# A nanobody against a Streptomyces helix-turn-helix protein

The target was a helix-turn-helix domain-containing protein from Streptomyces, possibly a single domain of it.

Target sequence: MSVHLLFAAADLSPRQVTPLQKLALMKIADSADDQTRISTPTLQRIASWAGVSENQADEIVWELAESGLLAVDRHEDEVSYRVFPDGVPSLRHR

Starting nanobody (VHH) sequence: EVQLVESGGGLVQAGGSLRLSCVASGIALKYAVMAWYRQPPGNERDWVATIKRRGTEYADSVKGRFTVSRDNAKNTLYLQMNSLEPEDTATYYCWDKARQIWGQGTLVTVSS

Co-folded model of the target and the binder:
Amino acid sequence: MSVHLLFAAADLSPRQVTPLQKLALMKIADSADDQTRISTPTLQRIASWAGVSENQADEIVWELAESGLLAVDRHEDEVSYRVFPDGVPSLRHR
Amino acid sequence: EVQLVESGGGLVQAGGSLRLSCVASGIALKYAVMAWYRQPPGNERDWVATIKRRGTEYADSVKGRFTVSRDNAKNTLYLQMNSLEPEDTATYYCWDKARQIWGQGTLVTVSS
């Protein structure tokens, strides 16, 4: 759980995210490890938090990924999220 | 763990076709914004195409000849290149926007 990342998500402006996008990102960030930024909520948990269907939550995940606010990792059939409510990480070089 | 690997490059005659592949390890390709770039010999990398959830965009120089697609089950991005011209000779790279990572590239040589 990361209070720091949660509040960074909450501080995003209306020009950056819609209300539903913000709620979903806040849940993903709430569940994230503060140091690794890795979060593993189920799509069901994200949907419940944002008050939407799972299909709508999946759509929101796509939108957040397109804006660069999260990256979706895959290990076999398991997904996890990395959250960047404060910007795209500069630590992606070698 | 997170890695992009291009393949499918080679030597082809002008007017021919090639399909490039980019296998994405550790990335959920379904949700990714991915791009193809190319670097002609002695030049900078040029944008070729971008694929998003709901659409693709192409550089004017390749529009109508190149098509980007993805296979989410195989976690693989494709670039279908038709009507190849010598000016298409380059090392082709796939790129993941969110992580800002590149593959190692695959060389395409188009002979006249």

Residues are numbered sequentially along each chain, not by an antibody scheme. The site combined an acidic target helix, carrying Asp58, Glu59 and Glu66 around Val61, Trp62 and Ala65, with a target strand running from Leu70 to His75. The nanobody's CDR1 loop spanned both, while CDR2 faced the helix and CDR3 the strand.

All structures and effects were computed, not measured, with each effect resting on a structure prediction model's assessment of the interface. Each step mutated the working design, meaning the best nanobody up to that point.

## CDR2 and CDR1 across the helix and strand

Step 1 was p.Arg54Tyr, at a CDR2 arginine that formed a salt bridge with target Glu59. The mutation left predicted binding about where it was and was not kept. The model could not place the variant reliably, so contacts offered no explanation.

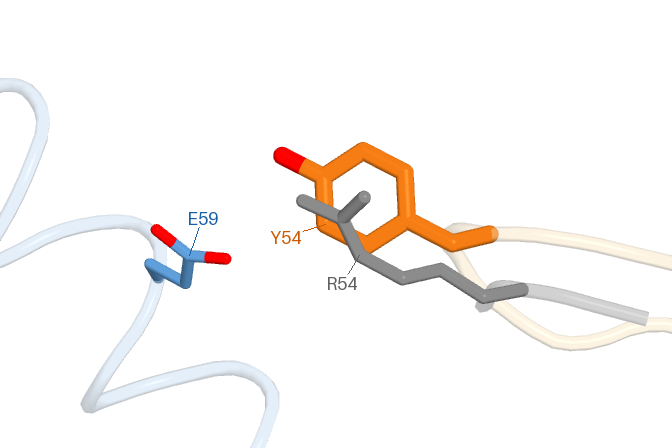
The p.Arg54Tyr mutation beside target Glu59, with the old side chain in gray, the new one in orange and the target in blue. Dashes in these pictures mark polar contacts in a single prediction; the text counts only contacts that most of the models share.

Step 2, p.Ile27Tyr, changed a CDR1 residue that only grazed target Val72 and Arg74. Our calculations indicated that it disfavored complex formation, and Ile27 stayed. No dependable pose emerged, but the larger ring may have disturbed the shape of the loop.

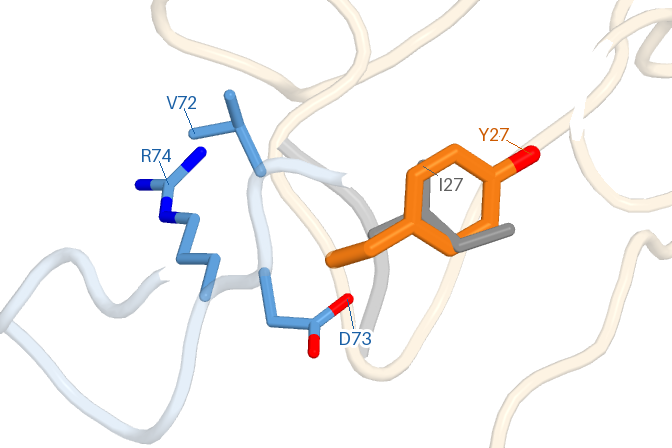
The p.Ile27Tyr mutation with target Val72, Asp73 and Arg74.

Step 3, p.Lys30Trp, replaced a CDR1 lysine that made a salt bridge with target Asp58 and lay against target Trp62. Predicted binding went up sharply, and the variant became the working design. Trp30 only brushed those two residues, but nanobody Lys52 gained a salt bridge with target Glu66. The benefit may therefore have been indirect, arising from how the loops settled on the helix.

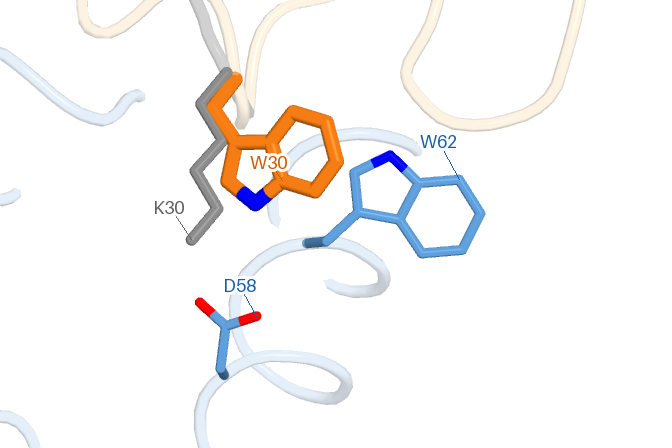
The p.Lys30Trp mutation with target Asp58 and Trp62.

## CDR1 and CDR3 around the strand

Step 4 was p.Gly26Trp, at a CDR1 glycine whose backbone hydrogen-bonded to that of target Arg74. If tested, the variant would be expected to come out level with the working design, so Gly26 stayed. Trp26 preserved the bond and rested against target His75, an extra contact that apparently added little.

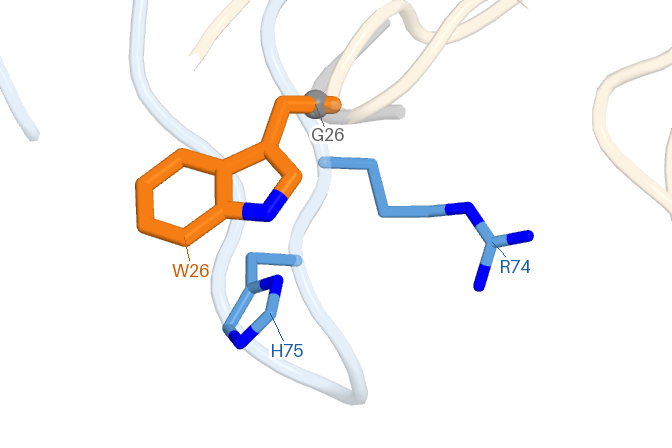
The p.Gly26Trp mutation with target Arg74 and His75.

Step 5 was p.Arg99Lys in CDR3. The arginine lay against target Ala71, hydrogen-bonded to the backbone of target Val72 and formed a salt bridge with target Asp73. The mutation was worth a look because it greatly impaired predicted binding despite conserving the charge. It was dropped, and its pose was uncertain. Lysine's single amine probably could not replace the broad guanidinium group, which can engage several partners at once.

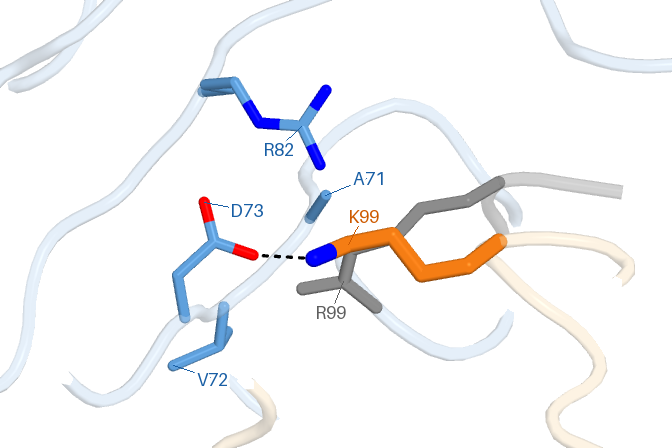
The p.Arg99Lys mutation with target Ala71, Val72, Asp73 and Arg82.

Step 6, p.Ile27Leu, returned to the isoleucine that lightly touched target Val72 and Arg74. The calculations indicated that it strongly disfavored complex formation, and it was discarded. Leu27 skimmed the same residues and target Asp73, so contacts did not explain the loss. Since tyrosine had also fared worse, CDR1 may have depended on isoleucine's beta-branched shape.

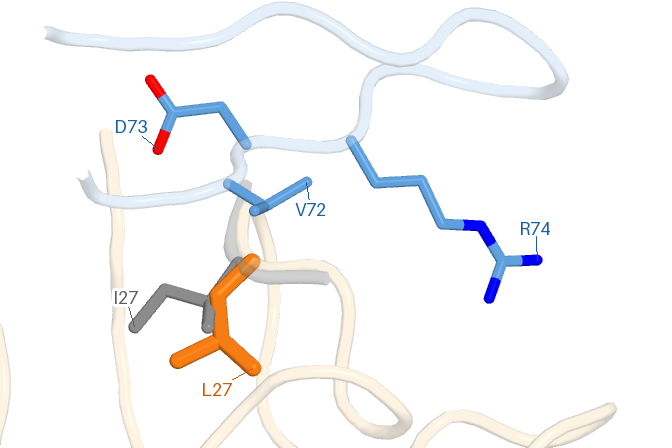
The p.Ile27Leu mutation with target Val72, Asp73 and Arg74.

Step 7, p.Gln100Val, altered a CDR3 residue in glancing contact with target Pro89 and Leu91. Predicted binding stayed about the same, and Gln100 remained. Val100 sat against target Pro89, a contact perhaps too peripheral to matter.

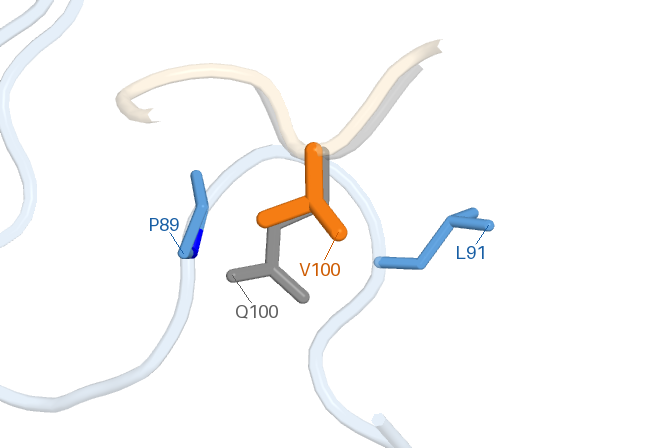
The p.Gln100Val mutation with target Pro89 and Leu91.

## The three loops across the site

Step 8 was p.Gly26Pro/p.Arg53Pro. Gly26 made its backbone bond with target Arg74, while Arg53 in CDR2 formed salt bridges with target Asp58 and Glu59 and leaned on target Trp62. In a test, the pair would be expected to fall far behind the working design, and it was not kept. No reliable pose was found. Proline removed a charge at position 53, and it restricts the backbone and lacks an amide hydrogen, so either mutation could have contributed.

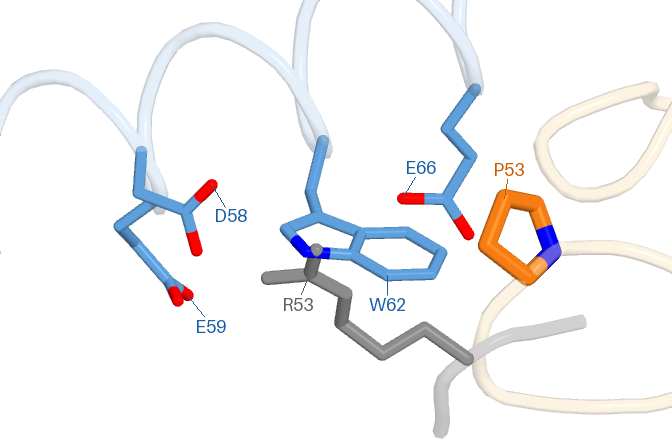
The p.Arg53Pro mutation with target Asp58, Glu59, Trp62 and Glu66.

Step 9, p.Gly26Arg/p.Ala98Ile, changed the same glycine and a CDR3 alanine that touched target Ala71. The pair deserved attention because it improved predicted binding, and both mutations were carried forward. Arg26 kept the backbone bond and added both packing and a hydrogen bond with target His75. Ile98 reached target Ala65 as well as Ala71, plausibly filling space between helix and strand, while nanobody Lys97 lost a hydrogen bond to the backbone of target Glu66. This step alone could not divide the credit.

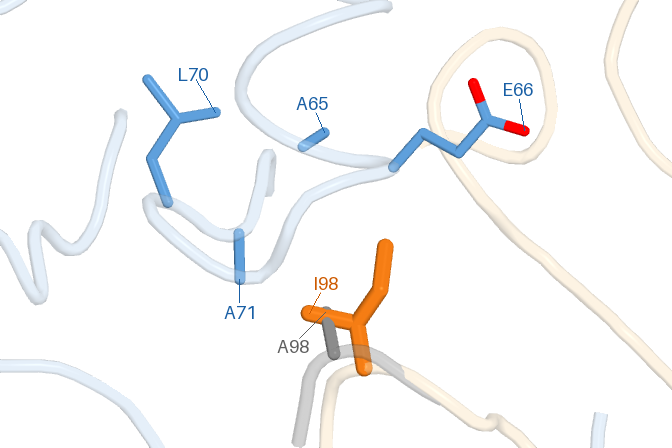
The p.Ala98Ile mutation with target Ala65, Glu66, Leu70 and Ala71.

Step 10 repeated p.Arg99Lys on the new working design, where Arg99 still engaged target Ala71, Val72 and Asp73 and sat near the like charge of target Arg82. Our calculations again showed complex formation strongly disfavored, and Arg99 stayed.

Lys99 kept the hydrogen bond and salt bridge but no longer lay against target Ala71. Elsewhere in the nanobody, Ile98 lost its contact with that alanine, Arg26 its packing with target His75, and Ala28 its backbone bond with target Val72. New hydrogen bonds from Trp30 and Arg53 to target Asp58 did not compensate. Arginine thus seemed to help seat both CDR1 and CDR3 along the strand.

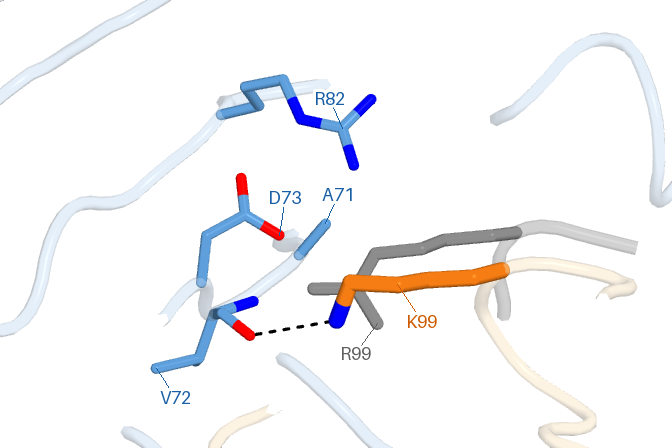
The p.Arg99Lys mutation among target Ala71, Val72, Asp73 and Arg82.

## CDR2 and CDR3 at the helix

Step 11, p.Arg53Gly, removed the side chain that paired with target Asp58 and Glu59 and rested on target Trp62. Modelled binding went down steeply, and the mutation was dropped. The pose was unresolved, but glycine could supply neither charge nor side-chain packing.

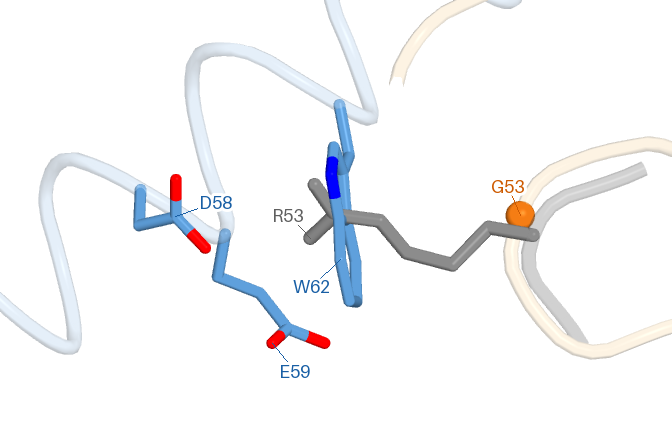
The p.Arg53Gly mutation with target Asp58, Glu59 and Trp62.

Step 12, p.Arg53Gln, offered those same three target residues a neutral, polar side chain. If tested, it would be expected to finish far behind the working design, so Arg53 remained. Again the model gave no trustworthy pose. Taken with glycine, and consistent with the proline pair, this suggested that the acidic patch called for a long, positively charged partner.

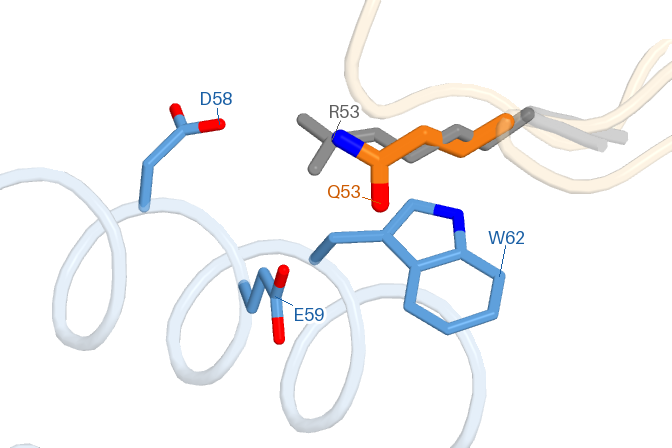
The p.Arg53Gln mutation with target Asp58, Glu59 and Trp62.

Step 13, p.Ile98Ala, reverted the residue touching target Ala65 and Ala71 while leaving Arg26 in place. The reversion was informative because it impaired predicted binding, and Ile98 was retained. Ala98 reached only target Ala71, although nanobody Lys97 regained its bond to the backbone of target Glu66. This isolated a contribution from Ile98, whose nonpolar contact apparently outweighed that hydrogen bond.

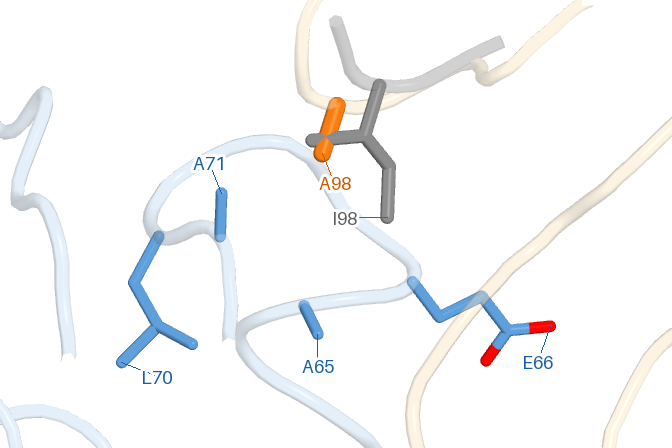
The p.Ile98Ala mutation with target Ala65, Glu66, Leu70 and Ala71.

Step 14 repeated p.Arg54Tyr, with Arg54 still salt-bridged to target Glu59. This time the calculations indicated that it favored complex formation, and it entered the working design. Tyr54 hydrogen-bonded to target Glu59 and lay against both that residue and target Trp62. Because the same mutation had been neutral in step 1, its benefit probably depended on one or more of the mutations adopted since.

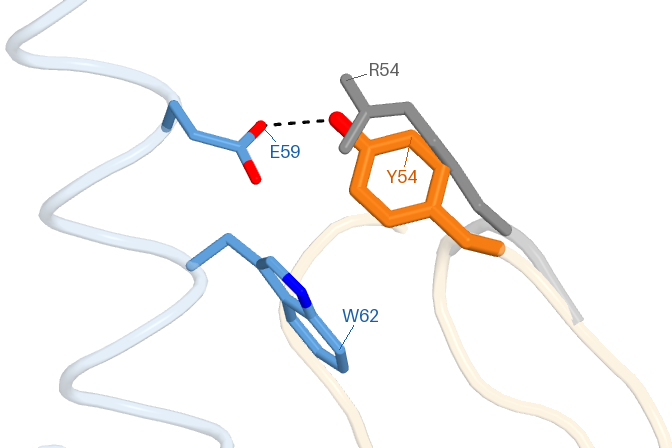
The p.Arg54Tyr mutation with target Glu59 and Trp62.

## The middle of CDR1 and the base of CDR3

Step 15, p.Tyr31Phe, took the hydroxyl from a CDR1 tyrosine that hydrogen-bonded to target Asp58 and nestled among target Asp58, Val61, Trp62 and Val72. Predicted binding fell sharply, and Tyr31 stayed. The variant could not be placed with confidence, but since the ring was conserved, the missing hydrogen bond was the likeliest cause.

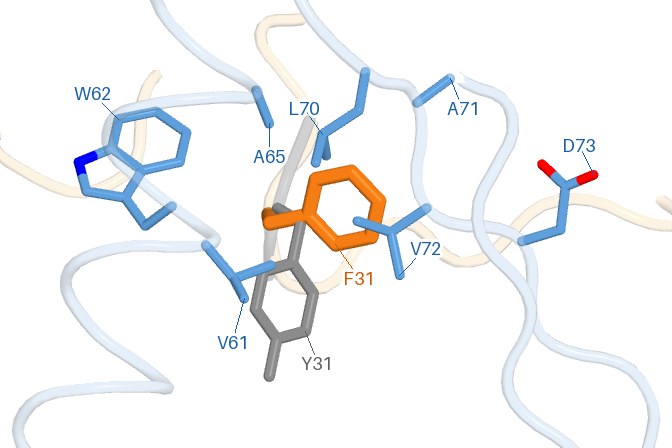
The p.Tyr31Phe variant laid onto the earlier design's pose, with target Val61, Trp62, Ala65, Leu70, Ala71, Val72 and Asp73.

Step 16 was p.Ala28Gly/p.Lys97Arg. Ala28 in CDR1 touched target Val72 and shared a backbone hydrogen bond with it, whereas Lys97 in CDR3 had no steady target contact. Put to a test, the pair would be expected to trail far behind the working design, and it was discarded. The pose was uncertain. Glycine may have loosened the pairing with the strand, but an effect of Arg97 could not be excluded.

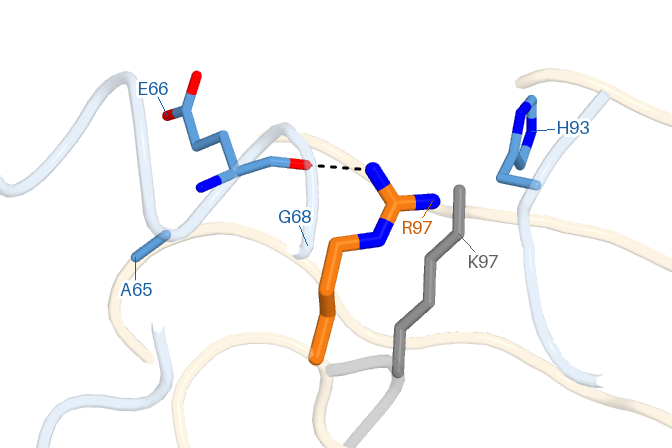
The p.Lys97Arg mutation with target Ala65, Glu66, Gly68 and His93.

## The whole interface

The best design carried p.Gly26Arg/p.Lys30Trp/p.Arg54Tyr/p.Ala98Ile. Its predicted binding was far better than that of the starting nanobody, and its interface was modelled with confidence.

Final nanobody sequence: EVQLVESGGGLVQAGGSLRLSCVASRIALWYAVMAWYRQPPGNERDWVATIKRYGTEYADSVKGRFTVSRDNAKNTLYLQMNSLEPEDTATYYCWDKIRQIWGQGTLVTVSS

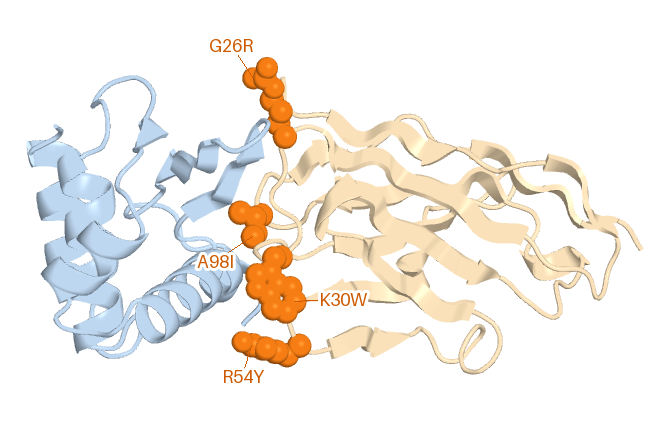
The final complex, with the target in pale blue, the nanobody in pale orange and the side chains that differ from the start as orange spheres.

At the helix, the predictions favored positive charges combined with aromatic rings bearing a hydroxyl. Nanobody Arg53 paired with target Asp58 and Glu59, and Lys52 with target Glu66. Tyr31 and Tyr54 each hydrogen-bonded to an acidic residue and, along with Val33, contacted target Trp62. Tyr54 helped only in the later background, and tryptophan was favored over lysine at position 30 despite little direct contact.

At the strand, the favored design paired its backbone with the target through positions 26 and 28, while framework Asn72 and Asn75 hydrogen-bonded to target Arg74. The predictions preferred arginine at nanobody position 99 and the nonpolar bulk of isoleucine at 98. Arg26 added contacts with target His75, though its separate value was not established.

The predictions argued against removing the charge of Arg53, shrinking Ile98, or introducing either p.Gly26Pro/p.Arg53Pro or p.Ala28Gly/p.Lys97Arg. They also warned against assuming that similar side chains were interchangeable, since p.Ile27Leu, p.Tyr31Phe and p.Arg99Lys each carried a large computed cost.